# Nanobody variants against a DUF1885 domain-containing protein

The target is a DUF1885 domain-containing protein, with this sequence: MQHAFIKLVSKSKKQSVSLDDIKEFFQYYKTITSQTGTQIHYAYADFAFPYEIVDTSDSTLELKSNHERYNCIYVGVDSENDQTFIQISLPSTATFGDKGKANEFFRFLAKKLEGELQLFNGRTMYFYKR

The starting nanobody, numbered sequentially along its chain, is: EVQLVESGGGLVQPGGSLTLSCAASGSTSGIYTMAWYRQAPGKKRELVAGIRRNGSTNYMDSVKGRFTISRDNAKNSVYLQMNSLRAEDTAVYYCAASNWRHLPIEEMIDYWGQGTLVTVSS

Computed backbone of the complex, before any changes:
Amino acid sequence: MQHAFIKLVSKSKKQSVSLDDIKEFFQYYKTITSQTGTQIHYAYADFAFPYEIVDTSDSTLELKSNHERYNCIYVGVDSENDQTFIQISLPSTATFGDKGKANEFFRFLAKKLEGELQLFNGRTMYFYKR
Amino acid sequence: EVQLVESGGGLVQPGGSLTLSCAASGSTSGIYTMAWYRQAPGKKRELVAGIRRNGSTNYMDSVKGRFTISRDNAKNSVYLQMNSLRAEDTAVYYCAASNWRHLPIEEMIDYWGQGTLVTVSS
Repeated sequence: MQHAFIKLVSKSKKQSVSLDDIKEFFQYYKTITSQTGTQIHYAYADFAFPYEIVDTSDSTLELKSNHERYNCIYVGVDSENDQTFIQISLPSTATFGDKGKANEFFRFLAKKLEGELQLFNGRTMYFYKR
Repeated sequence: EVQLVESGGGLVQPGGSLTLSCAASGSTSGIYTMAWYRQAPGKKRELVAGIRRNGSTNYMDSVKGRFTISRDNAKNSVYLQMNSLRAEDTAVYYCAASNWRHLPIEEMIDYWGQGTLVTVSS
């Protein structure tokens, strides 16, 4: 089981996000990677974002795949001490392909939000000016 | 490295009560969600009740009003008060803990206890 977090801080682009904002980020990712895949490789777009976005609660969603190399990723939005966290987690049923995609999505989200990213391995990356 | 140790299981008559306890030890600072699962022979393991660090809870429908989950964050412990016990509550009960910040999903459980047997019989 692996968990990674994006913390939104005062220097981040936004200090809070909703689940709808997260869904919009994934829709944007799907759109832009489809456009790139169409221009470079006809089949690339199918593998750039191989998930459907499924609500699982008011604050959580599942990225669910029927592709043989992928299964699912869970994403949640939470707050603690007035700070917003985005959690991206690999359930026990996740594949190695899911881990690769989660790493891609994390870096994209953290860069877009200018947040603090704690990776699956515990290392921290900072995407805001310090 | 988290260890979960359950206690409080045993034999009880229908209509009786029992309290299960679970203590977490080790690197517990990342535990956000704790839960109780149960498994009867030949059945799939099922969520009984879950509790987040902030105190919010959820219960399976068949135990609502009979069972109460609680936690003591200072002791890293979770409890299940079971009242009005029925024969169908007979199962091995497992303590579970996760770094998942939301209500429990079995696939997201990071740590499992060894289980404690509850038998409800005349």

All structures and binding changes described here are computational predictions, not laboratory measurements.

## CDR1 and the later part of CDR3

The first step applies Y32->N in CDR1 and D110->S in CDR3. Y32 has no stable target contact, while D110 rests against target M1 and hydrogen-bonds to target H3. Computed binding goes down, so the starting design remains the incumbent, the best so far. No reliable bound structure emerges. The shorter serine may fall short of target H3, but the two effects cannot be separated.

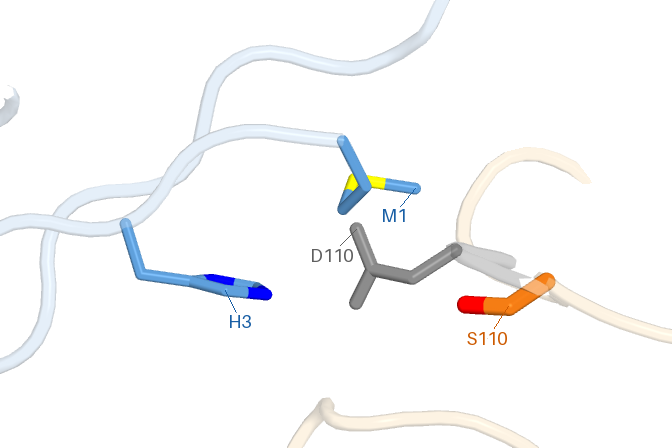
D110->S beside target M1 and H3, with the old side chain gray, the new one orange and target residues blue. In every panel, a dashed line is a polar contact in that particular model; the discussion ignores those that don't recur across predictions.

The next step pairs R101->Q with E107->D. R101 forms salt bridges with target D78 and E80 and a backbone hydrogen bond with target Q87; E107 bonds backbone to backbone with target S92. The pair is expected to hurt and is dropped. The variant's placement is uncertain, but losing a positive charge beside two carboxylates is a plausible cause.

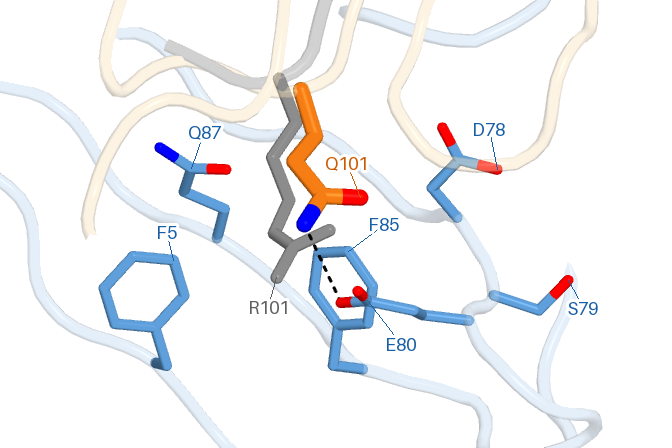
R101->Q with target F5, D78, E80, F85 and Q87.

M108->L alters a side chain lying against target M1, Y74, S89 and P91. The modelled interaction gets much stronger, and this variant becomes the incumbent. Leucine keeps all those partners except M1, and binder D110 now also leans on target H3. Branched and less flexible than methionine, leucine probably settles more readily against the tyrosine and proline rings.

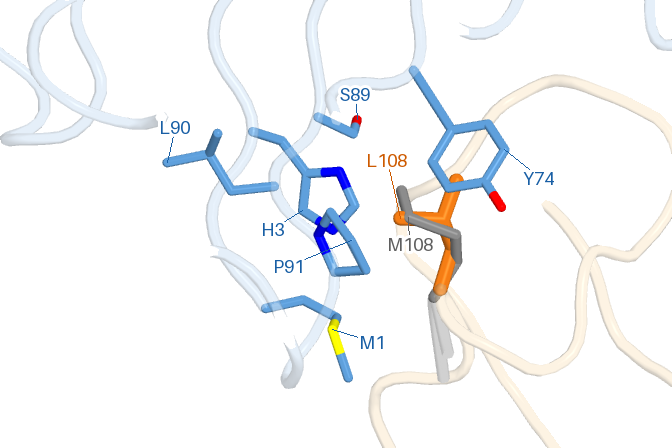
M108->L among target M1, H3, Y74, S89 and P91.

L108->N then puts an amide where leucine meets target Y74, S89 and P91. The predicted effect is negative, and leucine stays. Asparagine makes a backbone hydrogen bond with target Q2 and a hydrogen bond with target S89, while binder E107 gains contact with target P91. The leucine's packing disappears, however, as does that of binder D110 against target H3. Polar bonds apparently do not repay the lost nonpolar contact.

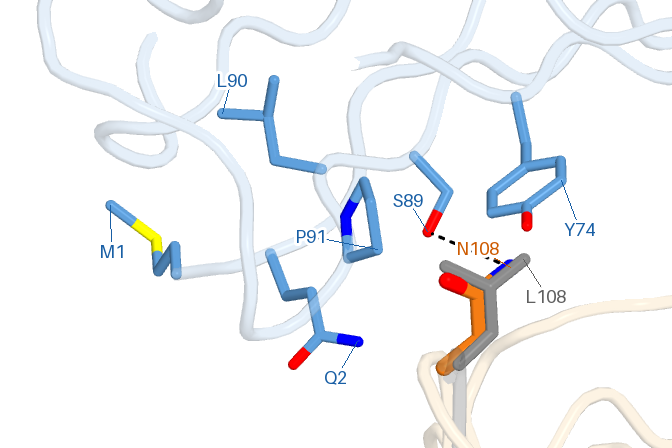
L108->N near target Q2, Y74, S89 and P91.

## CDR3 along the target's strands and loop

N99->Q comes with W100->G. N99 contacts target H3 and has a backbone hydrogen bond with target Q87, while W100 covers target T60, Y74, V75, Q87 and S89. The combination is predicted to be severely damaging and is discarded. No dependable complex is obtained. Removing the broad indole ring is the likelier cause, though neither change is tested alone.

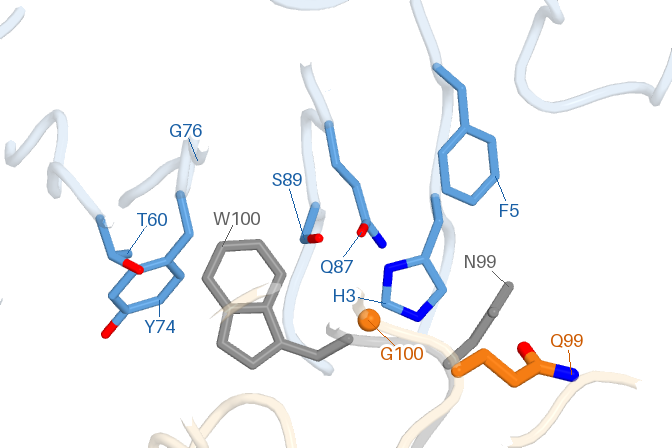
W100->G and N99->Q facing target H3, T60, Y74, Q87 and S89.

Another step combines R101->G and L108->Y. In the incumbent, R101 lies against target F5 and F85 while bridging to the two acids, and L108 occupies the patch around target Y74. Computed binding falls steeply, and the incumbent holds. The binding geometry is unresolved; glycine cannot form the salt bridges, and tyrosine may be too bulky for the leucine's place.

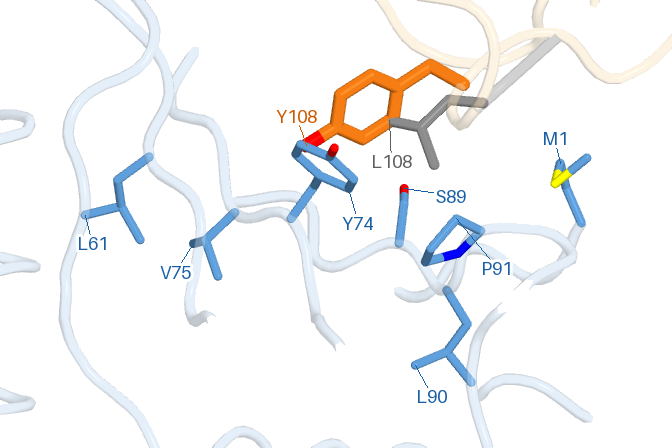
L108->Y laid onto the earlier design's pose, near target Y74, S89 and P91.

Y32->N and E107->D now appear together. Y32 still lacks a steady partner, and E107 only grazes target M1, Y74, P91 and S92. Computed binding goes up sharply, and both changes join L108 in the incumbent. N32 likewise has no steady partner and D107 grazes the same residues, so their contacts do not explain the gain. Both changes appeared earlier in losing pairs, a reminder that a pair's result says little about either member.

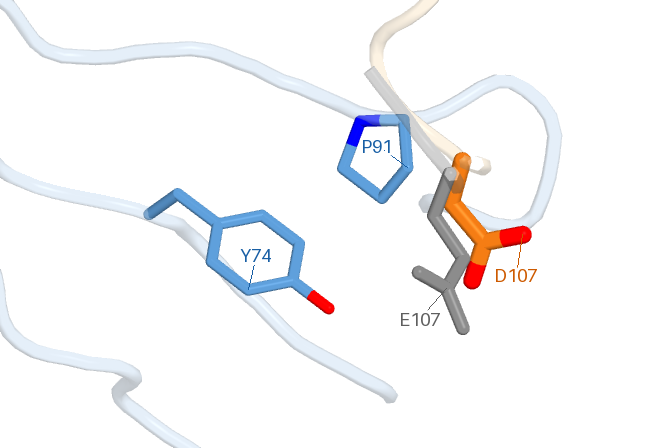
E107->D next to target Y74 and P91.

N99->D and R101->H follow. N99 now touches target H3 and F5, and R101 lies along target F5, D78, F85 and Q87 with both salt bridges intact. The predicted effect is strongly negative, and neither is kept. The variant cannot be placed with confidence. Adding an acid while removing a cation probably suits the acidic patch on these strands poorly.

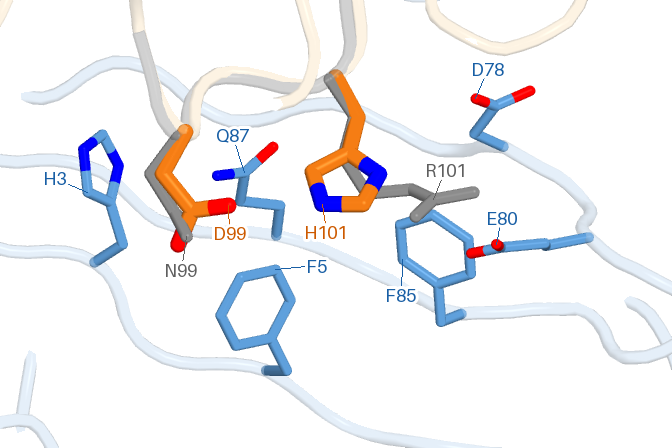
R101->H and N99->D with target H3, F5, D78, E80, F85 and Q87.

R53->T, in CDR2, and R101->E replace two arginines that each form a salt bridge with target E80. The modelled interaction gets much weaker, leaving the incumbent in place. No trustworthy contacts are available, but two positive charges are gone, and target D78 and E80 would likely repel the glutamate.

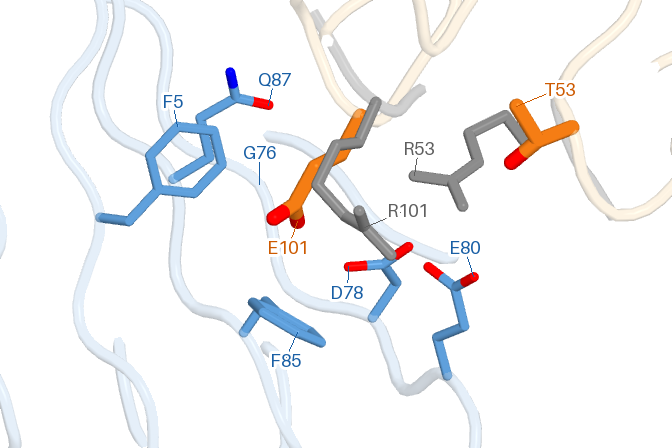
R101->E and R53->T superimposed on the earlier design's pose, with target F5, D78, E80 and F85.

W100->T and L108->Q change two residues that share target Y74 and S89 as partners. Together they are expected to hurt badly and are set aside. The bound arrangement is uncertain, although both changes remove nonpolar surface that presumably shields the target's tyrosine from water.

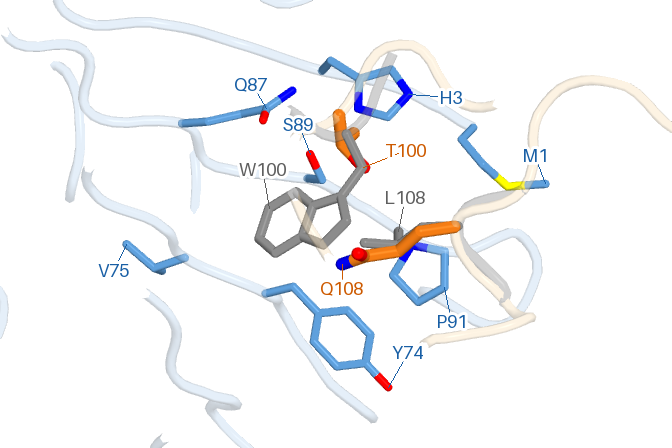
W100->T and L108->Q placed on the earlier design's pose, near target Y74, V75, S89 and P91.

N99->F and I109->W introduce aromatic rings where N99 meets target H3 and F5 and I109 just brushes target M1. Computed binding drops far below that of the incumbent, which stays. With no reliable complex to inspect, crowding by either ring is only a possibility.

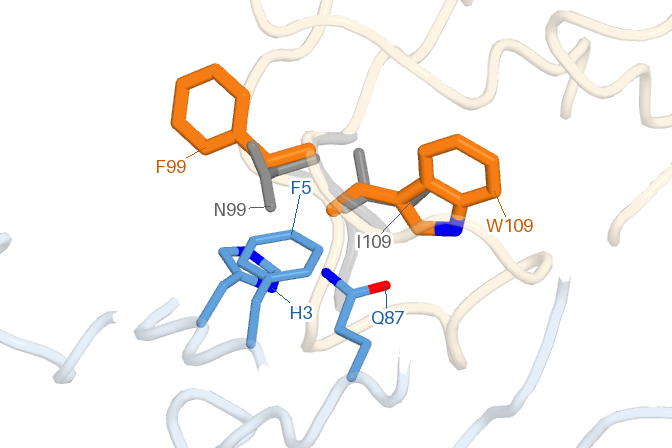
N99->F and I109->W overlaid on the earlier design's pose, with target H3, F5 and Q87.

R101->T and L108->I alter the arginine that reaches target D78 and E80 and the leucine against target Y74, S89 and P91. This step is predicted to be highly damaging and is not carried forward. Its contacts cannot be assigned. Threonine lacks both the charge and the reach of arginine, which probably matters more than the shifted branch of isoleucine.

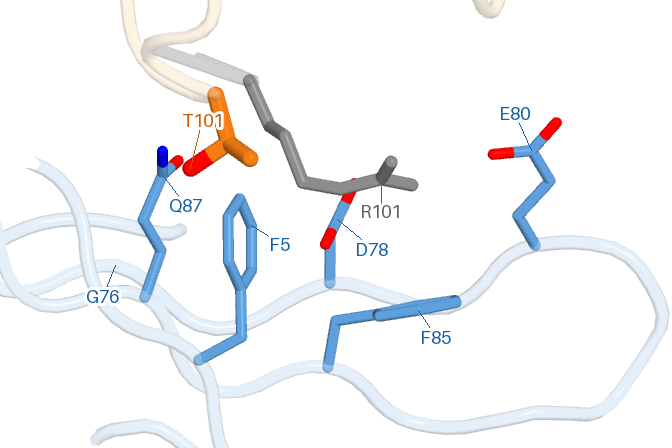
R101->T set onto the earlier design's pose, among target F5, D78, E80, F85 and Q87.

R101->Y is combined with D107->Y. R101 spans the target's two phenylalanines and two acids, whereas D107 only skims the surface around target P91. The modelled interaction gets weaker, and the incumbent is retained. Y101 keeps contact with target F5 and F85, preserves the backbone bond with target Q87 and hydrogen-bonds to target E80. Y107 bonds backbone to backbone with target S92 and touches target T93, while binder N99 loses target F5. Tyrosine seems to reproduce some of arginine's packing without its salt bridges.

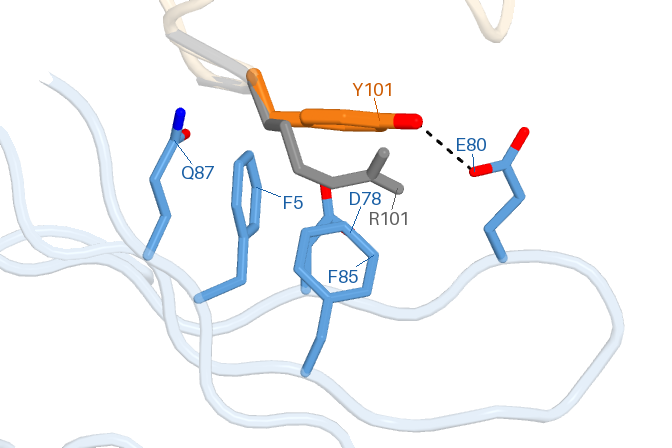
R101->Y facing target F5, D78, E80, F85 and Q87.

## Position 99 opposite target H3

N99->Y accompanies D107->K. N99 sits against target H3 and F5, and D107 has only glancing contacts. The predicted effect is large and negative, so both are rejected. Y99 retains target H3 and the backbone bond with target Q87, and K107 remains peripheral. Elsewhere, binder R53 loses its salt bridge with target E80, binder R101 loses target F5, and binder H102 loses target T60. The large ring may displace the loop, although the charge reversal could also contribute.

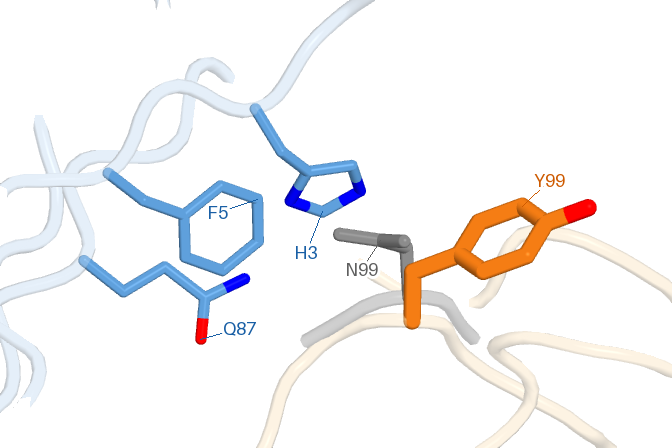
N99->Y beside target H3, F5 and Q87.

R52->K and N99->H change a CDR2 arginine salt-bridged to target D78 and the asparagine against target H3 and F5. The pair is predicted to be advantageous and gives the new incumbent. K52 has no persistent target contact, while H99 keeps target H3 and the backbone bond with target Q87. Histidine may fit where larger rings do not, but the contacts do not account for the gain, and neither change can be credited alone.

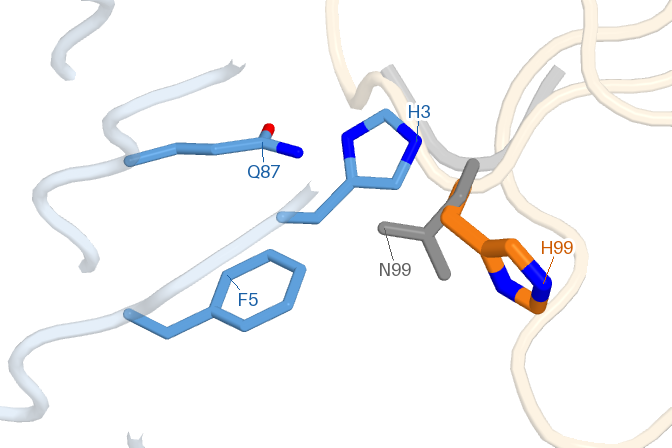
N99->H beside target H3, F5 and Q87.

## The whole interface

The best design overall carries Y32->N, R52->K, N99->H, E107->D and M108->L. Its interface is confidently modelled, and its computed binding is far stronger than that of the start.

Its sequence is: EVQLVESGGGLVQPGGSLTLSCAASGSTSGINTMAWYRQAPGKKRELVAGIKRNGSTNYMDSVKGRFTISRDNAKNSVYLQMNSLRAEDTAVYYCAASHWRHLPIEDLIDYWGQGTLVTVSS

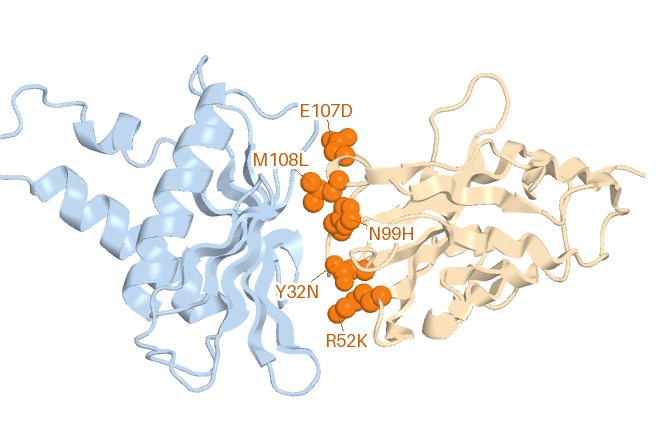
The whole final complex, with the target pale blue, the binder pale orange and side chains that differ from the start as orange spheres.

The predictions favor a binder whose CDR3 carries the interface. Position 101 is best served by arginine, long enough to lie on target F5 and F85 and charged to pair with target D78 and E80. Position 100 appears to need a broad aromatic side chain, here tryptophan, near target Y74. Every replacement at these two positions lowers computed binding, though always alongside a second change. The evidence is most direct at position 108, where nonpolar leucine outperforms methionine and asparagine against target Y74, S89 and P91.

In support, binder H102 hydrogen-bonds to target S59, binder I105 touches target Y74, and binder D110 and H99 engage target H3. Histidine or asparagine suits position 99, whereas variants with glutamine, aspartate, phenylalanine or tyrosine there fare poorly. N32 with D107 is favored despite little direct contact. Above all, the predictions advise against removing or reversing the charge at binder position 101, shrinking W100, or making position 108 polar.